# Replacements in a Nanobody Modelled Against the Clp Protease Adapter ClpS

The target was the bacterial ATP-dependent Clp protease adapter protein ClpS, possibly a single domain of it.

Target sequence: MSIKDLTIEKTKTRLKEPKKYKVVMYNDDFTPMDFVVYILVNIFRKKHDDATNIMMKVHKEGSAVVGTYSYDIAVTKVEKANFLAKEEGFPFKIKVQEA

The binder was a nanobody, numbered sequentially along the chain shown.

Starting binder sequence: QVQLQESGGGLVQAGGSLRLSCAASGRTFSKYVIGWFRQAPGKEREFVAAISRRGILTKYVDSVKGRFTISRDNSKNTVYLEMNSLKPEDTAVYYCGAGTPEDFNRPNPEKYDYWGQGTQVTVSS

Computed backbone of the complex, before any changes:
């Protein structure tokens, strides 16, 4: 019985590039700035300084990209943010877009 | 419609503490922003604190920051105002009011739709 030579040729595994989605937040006249920062920190895990900068960009430019995520993560975060806004009664808008 | 009733007022020495409650009867508090306002004799009703529907946001007048804490328990349809380090200038009738989410940004008593009858807080020196 011969021992097979378990050979050295390493198969290079090609990883799929996962499709990425951007999350875009939109300005409105009623949603408190503190609520926007709360969402960015607590759902999107932004540092407070970064959340403030994104909030200011939304206010000044009408919208801003919050981040880029896989589809499932982007949708989950957006759904949680929209649910909290609805429960608070704010007209807050945040959407998933293909990157 | 919501009906509001304040409780917990009374006489307390300076440096003391009181806890006010604002309880709803009828429909639930969960649809309202709740604000605490106060009115001393001969003065206009002034904003003290407000809390958003879910309690995620709170707001205070500068003179009470660090001393007063607003909170809510929507399962009991109640909002609380915990008042610590009380001063004679805190003496007033305290009112809770119910408003819409827009009213959280604009703590104007004229914008709140429903009011309790008030509870007296007296802080002696």
């Amino acid at each position: 019985m011969s021992i097979k030579d378990l050979t050295i040729e390493k198969t290079k595994t090609r990883l799929k590039e996962p499709k990425k989605y951007k999350v875009v937040m939109y300005n409105d006249d009623f949603t408190p700035m503190d609520f926007v920062v709360y969402i960015l920190v607590n759902i999107f895990r932004k540092k407070h300084d970064d959340a403030t900068n994104i909030m200011m960009k939304v206010h000044k430019e009408g919208s801003a990209v919050v981040g880029t995520y896989s589809y499932d993560i982007a949708v989950t975060k957006v759904e949680k943010a929209n649910f909290l806004a609805k429960e608070e009664g704010f007209p807050f808008k945040i959407k998933v877009q293909e990157a | 419609q919501v009906q509001l009733q304040e409780s917990g007022g009374g006489l307390v020495q300076a440096g003391g503490s009181l806890r006010l409650s604002c309880a709803a009867s009828g429909r639930t508090f969960s649809k309202y922003v709740i604000g605490w306002f106060r009115q001393a004799p001969g003065k206009e009703r002034e904003f003290v604190a407000a809390i958003s529907r879910r309690g995620i946001l709170t707001k205070y007048v500068d003179s009470v920051k660090g001393r007063f804490t607003i909170s809510r328990d929507n399962s009991k349809n109640t909002v609380y105002l915990e008042m610590n380090s009380l001063k004679p200038e805190d003496t007033a009738v305290y009112y809770c009011g119910a408003g819409t989410p827009e009213d959280f940004n604009r703590p104007n008593p004229e914008k709140y739709d429903y009011w309790g009858q008030g509870t007296q807080v007296t802080v002696s020196s």

Both the structures and the binding outcomes described here were computed, the latter from the modelled complexes and how favourable their interfaces appeared; nothing was measured.

## 1. R to H at position 53, N to G at position 105

The parent sequence was the starting nanobody. Its R53, in CDR2, packed against target E88 and made a backbone hydrogen bond to it. Its N105, in CDR3, packed on target P32, and its side chain hydrogen-bonded to the backbone of target F30.

Scored together, the two replacements gave a clear verdict: a large predicted loss. The parent sequence was retained. The model did not place this mutant reliably, so no new contacts could be read. Glycine has no side chain with which to replace the asparagine's contacts, which may have contributed.

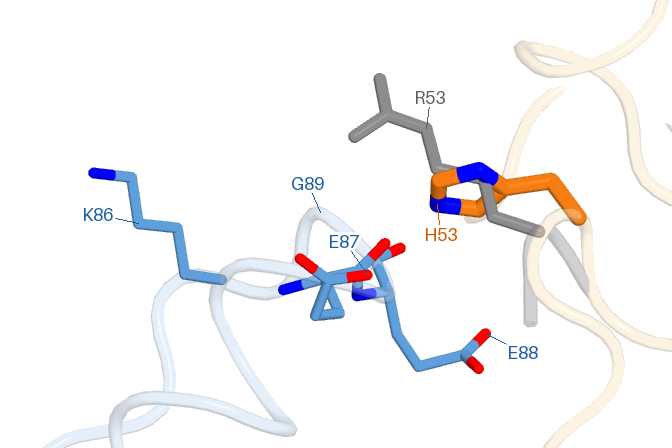
Close-up of R53H, with the old side chain in gray, the new one in orange and target residues K86, E87, E88 and G89 in blue. Here and below, any dashes link polar atoms that lie close in one sampled model; the text goes by what most predictions agree on, which may be fewer bonds.

## 2. R to Y at positions 53 and 54, N to L at position 105

R54, the CDR2 neighbour of R53, packed on target E87 and E88 and made a backbone hydrogen bond to E88. R53 and N105 had the contacts already described.

In this model, the triple replacement appeared to leave the binder far worse at binding the target, and the parent sequence stood. The binder settled in a different pose. Y53 packed on target P32, while Y54 reached P32, D34, F35 and F90, with a backbone hydrogen bond to D34 and a side-chain one to E88. L105 packed on target T52 and M56. Two positive charges near the acidic pair E87 and E88 were lost, a likely but unproven reason for the shift.

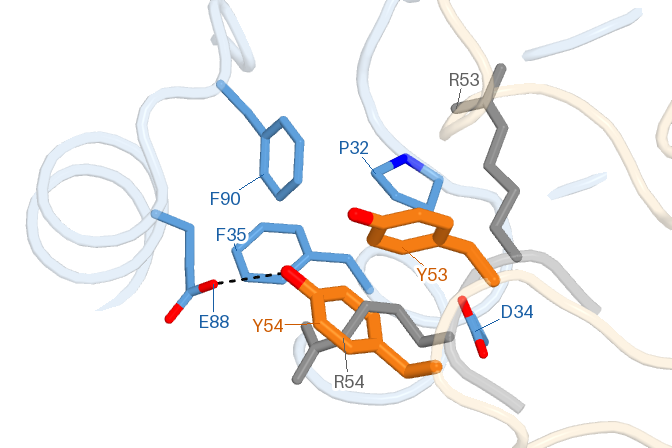
Close-up of R53Y and R54Y, with the old binder laid onto the new pose and target residues P32, D34, F35, E88 and F90 shown.

## 3. R to Y at position 53, I to A at position 56

I56, also in CDR2, packed on target Y38 and E88. R53 sat against E88 as before.

Direction of predicted binding for this pair of replacements: steeply downward. The parent sequence was unchanged. The mutant's placement was too uncertain for its contacts to be described. Alanine offers much less hydrophobic surface than isoleucine, which may have weakened the packing near Y38, but the tyrosine at position 53 could equally have been at fault.

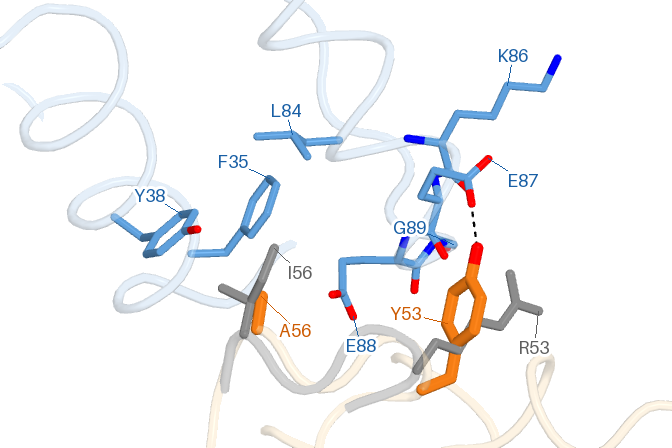
Close-up of R53Y and I56A, with target residues F35, Y38, L84, K86, E87, E88 and G89 shown.

## 4. S to K at position 52, R to K at position 54

S52, in CDR2, made a side-chain hydrogen bond to target E88. R54 packed on E87 and E88 and held its backbone hydrogen bond to E88.

The mutant's affinity for the target was estimated to be far lower than that of the parent sequence, which was kept. Again the model gave no dependable arrangement of the interface. Positive lysines would be expected to suit two glutamates, so charge does not explain the result. The greater bulk of lysine at position 52 is one possible cause.

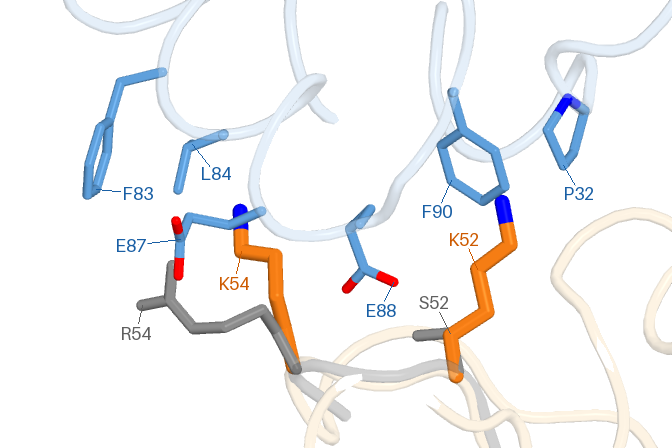
Close-up of S52K and R54K, with the variant laid onto the earlier design's pose and target residues P32, F83, L84, E87, E88 and F90 shown.

## 5. G to K at position 55, E to I at position 102, R to P at position 106

G55, in CDR2, made only marginal contact with target E88. E102, in CDR3, packed on target F30. R106, further along CDR3, had no consistent contact with the target.

Scored as a set, these replacements received the verdict of a large predicted loss, and the parent sequence was carried on. No trustworthy pose emerged. Proline restricts the backbone, so R106P may have disturbed the loop, but the three changes could not be separated.

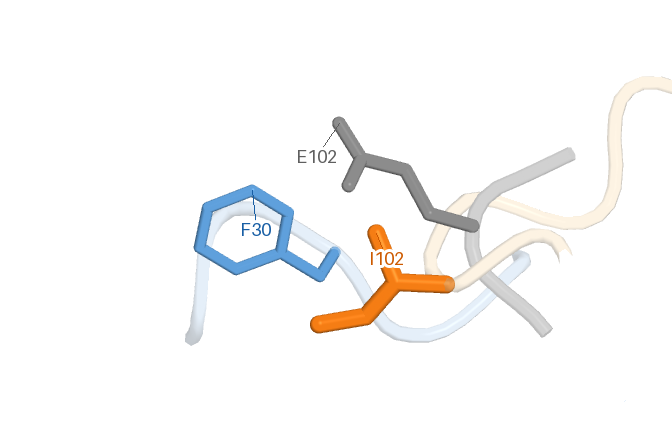
Close-up of E102I, with target residue F30 shown.

## 6. R to T at position 54, N to S at position 105

R54 lay against target E87 and E88, with a backbone hydrogen bond to E88. N105 packed on P32 and hydrogen-bonded through its side chain to the backbone of F30.

In this model, the double replacement appeared to leave the binder better at binding the target, and the mutant became the parent sequence. T54 kept the packing and the backbone hydrogen bond and added a side-chain hydrogen bond to E88. S105 made only slight contact with F30 and P32, and L57 of CDR2 no longer packed on P32. Threonine's small, polar side chain may have suited E88, although the share owed to each replacement is unknown.

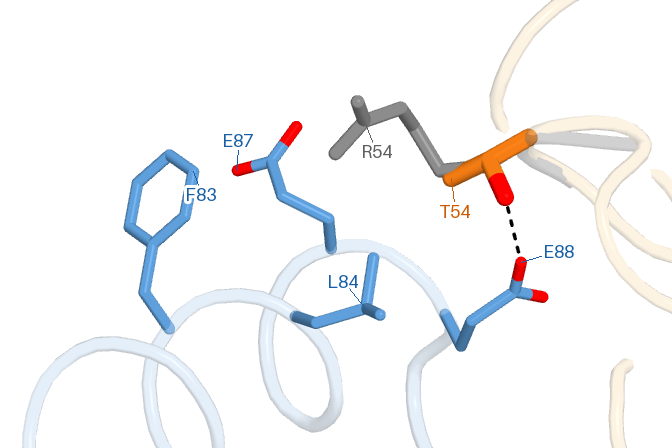
Close-up of R54T, with target residues F83, L84, E87 and E88 shown.

## 7. P to G at position 101, E to F at position 102

P101, in CDR3, packed on target G89 and F90. Its neighbour E102 packed on F30.

Direction of predicted binding for this pair of replacements: downward. The parent sequence was retained. G101 lost steady contact with the target, while F102 turned from F30 to G89 and F90. The side chain of R53 also gained a hydrogen bond to the backbone of E88. These gains evidently did not compensate in the model; the loss of proline's hydrophobic surface is a plausible reason.

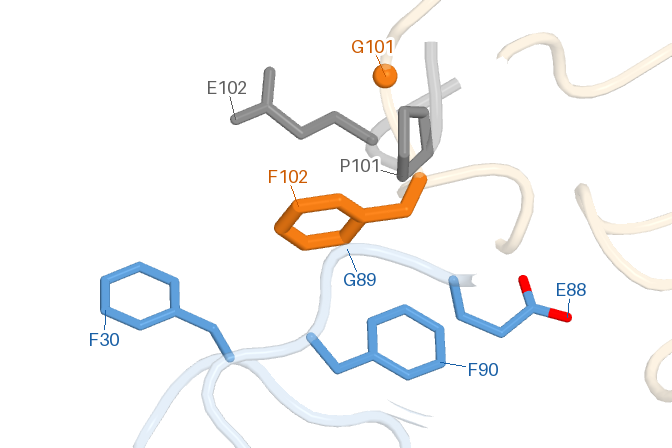
Close-up of P101G and E102F, with the old binder laid onto the new pose and target residues F30, E88, G89 and F90 shown.

## 8. D to N at position 103, F to W at position 104

D103, in CDR3, had no steady contact with the target. F104, beside it, packed on target P32.

The mutant's affinity for the target was estimated to be higher than that of the parent sequence, which it replaced. W104 kept P32, also packed on D34, and made a side-chain hydrogen bond to D34. N103 still had no steady contact. Elsewhere, L57 gained packing on Y38 and E102 lost F30. Tryptophan is larger than phenylalanine and can hydrogen-bond, which probably suited a site where proline and aspartate lie close together.

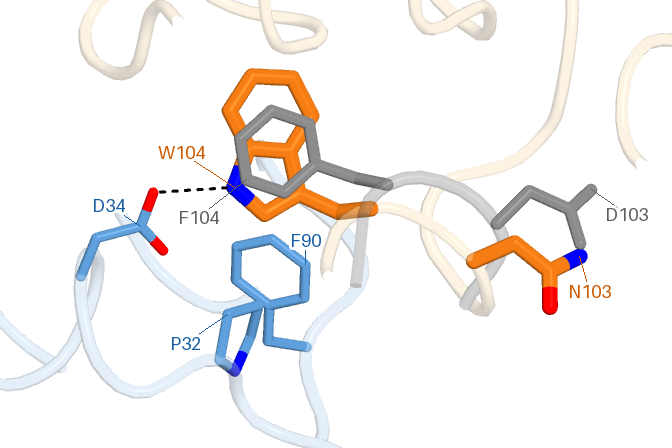
Close-up of D103N and F104W, with target residues P32, D34 and F90 shown.

## 9. G to S at position 55, E to L at position 102

G55 still only grazed target E88, and E102 now had no steady contact.

Scored together, the replacements received a neutral verdict: predicted binding was about the same, and the parent sequence was kept. S55 made the same marginal contact as glycine. L102 came lightly against F30, G89 and P91, and P101 regained packing on G89. The new hydrophobic contacts were probably too slight to matter.

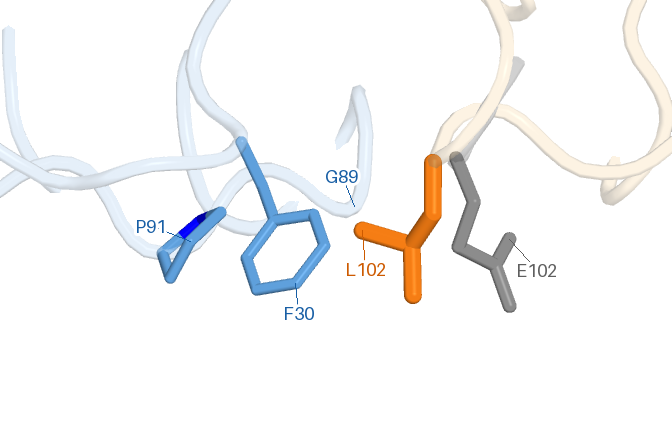
Close-up of E102L, with target residues F30, G89 and P91 shown.

## 10. I to W at position 56, L to N at position 57

In the parent sequence, I56 packed on target F35, Y38 and E88. L57 packed on D34, F35, Y38 and F90.

In this model, the double replacement appeared to leave the binder far worse at binding the target, so the parent sequence remained. The mutant's interface could not be assigned with confidence. Asparagine is polar and would be expected to suit the aromatic surroundings of position 57 poorly; tryptophan may also have been too large for position 56.

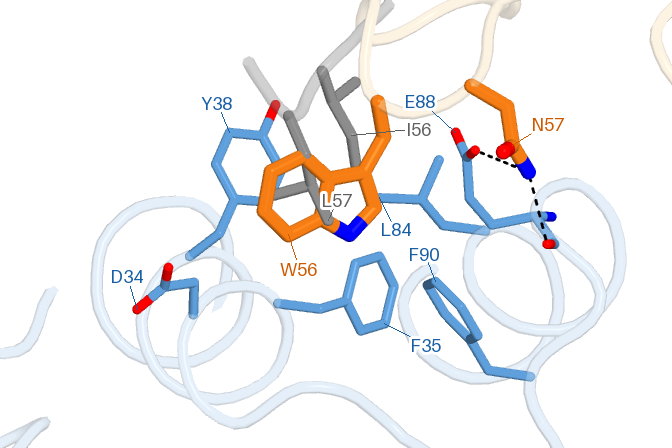
Close-up of I56W and L57N, with target residues D34, F35, Y38, L84, E88 and F90 shown.

## 11. R to L at position 53, T to N at position 54

R53 packed on target E88 and made a backbone hydrogen bond to it. T54 packed on E87 and E88 and hydrogen-bonded to E88 through both backbone and side chain.

Direction of predicted binding for this pair of replacements: steeply downward. The parent sequence was unchanged. L53 kept both of arginine's contacts with E88. N54 kept the backbone hydrogen bond but exchanged threonine's packing for a side-chain hydrogen bond to the backbone of E87. P101 gained G89. The listed contacts changed too little to account for so large a drop, though the loss of positive charge beside the glutamates may have contributed.

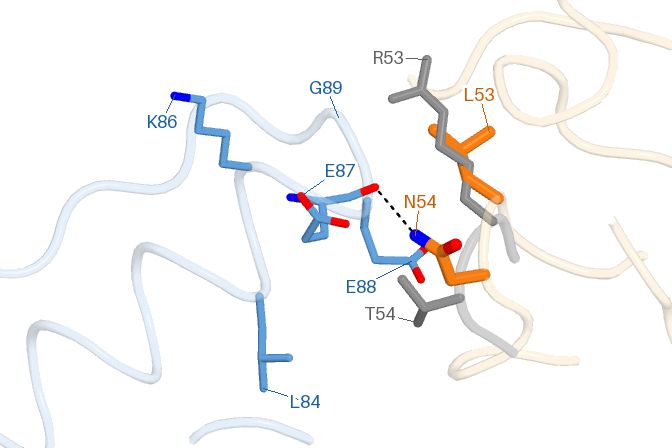
Close-up of R53L and T54N, with target residues L84, K86, E87, E88 and G89 shown.

## 12. T to L at position 54, P to A at position 101

T54 had the contacts just described, and P101 packed on target F90.

The mutant's affinity for the target was estimated to be lower than that of the parent sequence, which was retained. L54 added packing on L84 and kept E87, E88 and the backbone hydrogen bond, but lost the side-chain one. A101 touched G89 instead of F90, and L57 lost Y38. Alanine's smaller surface at position 101 may have cost more than leucine gained, though the model did not separate the two.

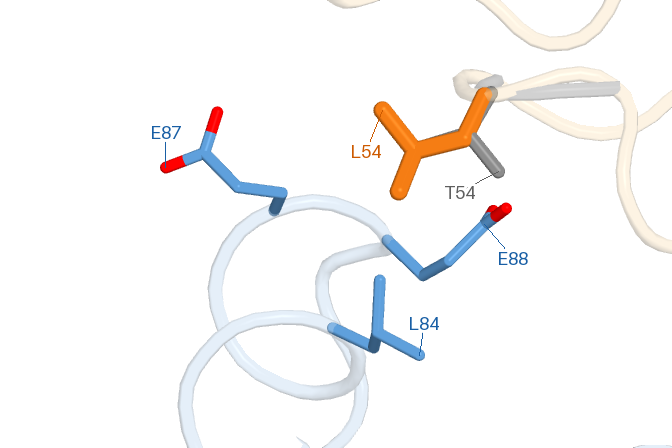
Close-up of T54L, with target residues L84, E87 and E88 shown.

## 13. I to L at position 56, L to P at position 57

I56 lay against target F35, Y38 and E88, and L57 against D34, F35, Y38 and F90.

Scored as a pair, these replacements received the verdict of a large predicted loss, and the parent sequence was kept. The model did not settle on a dependable pose. Proline's rigidity at position 57 is a likely contributor. The change at position 56 was milder, since leucine and isoleucine differ only in shape.

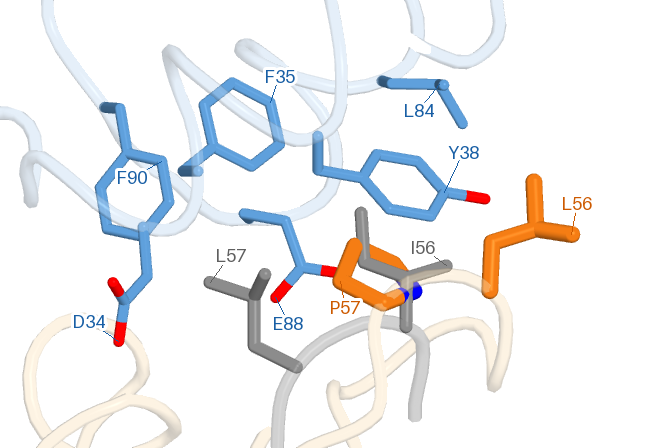
Close-up of I56L and L57P, with target residues D34, F35, Y38, L84, E88 and F90 shown.

## 14. R to I at position 53, I to R at position 56, L to F at position 57

All three positions lie in CDR2. R53 was held at target E88, while I56 and L57 had the hydrophobic contacts described above.

In this model, the triple replacement appeared to leave the binder far worse at binding the target, and the parent sequence stood. I53 kept only its backbone hydrogen bond. R56 formed a salt bridge with E88 and packed on Y38, but F35 was lost. F57 kept D34, F35 and Y38 and exchanged F90 for E88. P101 gained G89, and W104 lost its hydrogen bond to D34. The salt bridge apparently did not repay the lost hydrophobic contact.

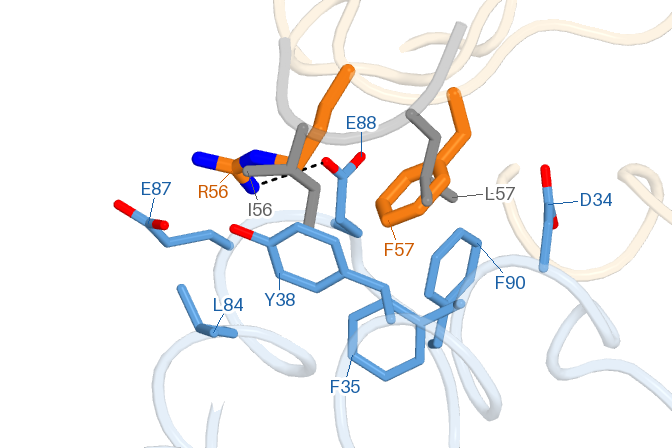
Close-up of I56R and L57F, with target residues D34, F35, Y38, L84, E87, E88 and F90 shown.

## 15. T to I at position 54, E to L at position 102, N to G at position 108

T54 packed on target E87 and E88, with backbone and side-chain hydrogen bonds to E88. E102 and N108, both in CDR3, had no steady contact.

Direction of predicted binding for this set of replacements: upward. The mutant became the parent sequence. I54 kept the packing and the backbone hydrogen bond without the side-chain one. L102 packed on F30 and P91, while G108 remained clear of the target. R53 gained a side-chain hydrogen bond to the backbone of E87, I56 gained a backbone hydrogen bond to E88, and L57 exchanged Y38 for P32. W104 lost its contacts with D34. Added hydrophobic contact from L102 is a probable, though not isolated, reason for the improvement.

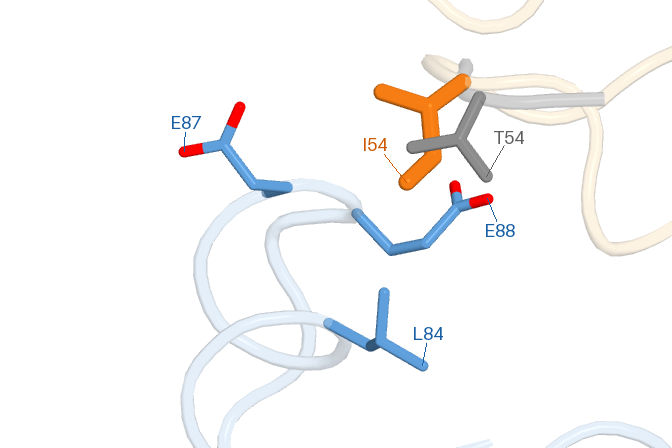
Close-up of T54I, with target residues L84, E87 and E88 shown.

## 16. S to N at position 52, L to I at position 57

S52 made its side-chain hydrogen bond to target E88. L57 packed on P32, D34, F35 and F90.

The mutant's affinity for the target was estimated to be far lower than that of the parent sequence, which was retained. No reliable contacts could be assigned. Both replacements were chemically conservative, so the size of the drop is not readily explained; a close fit at one or both positions is possible.

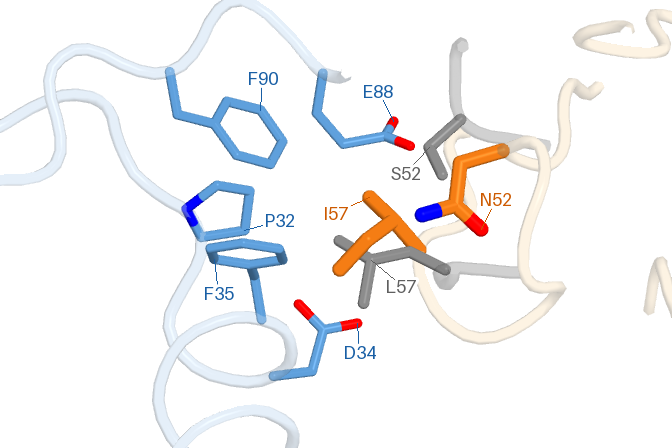
Close-up of S52N and L57I, with target residues P32, D34, F35, E88 and F90 shown.

## The final design

The best design overall was the mutant carrying I54, L102 and G108 together with the earlier N103, W104 and S105. It was predicted to bind far better than the starting nanobody, with a confidently modelled interface.

Final binder sequence: QVQLQESGGGLVQAGGSLRLSCAASGRTFSKYVIGWFRQAPGKEREFVAAISRIGILTKYVDSVKGRFTISRDNSKNTVYLEMNSLKPEDTAVYYCGAGTPLNWSRPGPEKYDYWGQGTQVTVSS

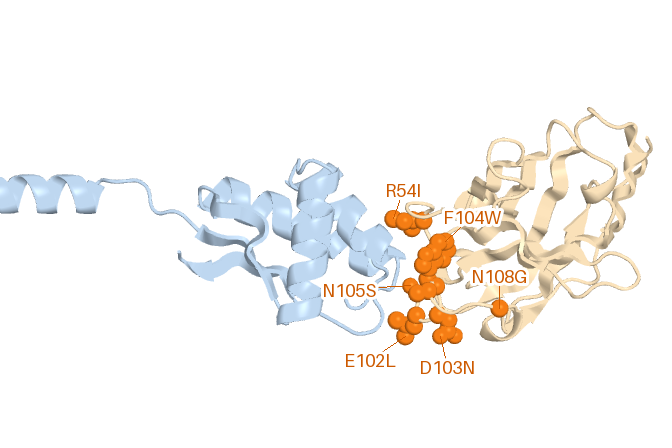
The whole final complex, with the target in pale blue, the binder in pale orange and the side chains that differ from the start as orange spheres.

## What this target wants from a binder

Every mutant carried at least two replacements, so these lessons describe what the predictions favor, not the proven effect of any single residue.

The interface rests on two parts of the binder. In CDR2, S52, R53 and position 54 face the acidic pair E87 and E88. The predictions favor keeping the small, polar serine and the positive arginine: every mutant that changed either fared far worse. Position 54 was more tolerant. Threonine and isoleucine, both compact and branched, appeared in improved designs, whereas tyrosine, lysine, asparagine and leucine appeared only in poorer ones.

I56 and L57 supply the hydrophobic contacts with F35, Y38, P32 and F90. No substitute tried at either position accompanied an improvement, including similar hydrophobic residues, so both are best left alone. A salt bridge from position 56 to E88 was no remedy.

In CDR3, proline at position 101 is favored against G89 and F90; glycine and alanine came with losses. Leucine at position 102 can reach F30 and P91, but its benefit depended on the accompanying changes. Tryptophan at position 104 is favored against P32, and its hydrogen bond to D34 seems dispensable, since the best design lacked it. Serine at position 105 was acceptable despite its slight contact, while the evidence at positions 103 and 108, which never touched the target steadily, remains indirect.

The main things to avoid are loss of positive charge at position 53, bulk at position 52, and polar or rigid residues at position 57.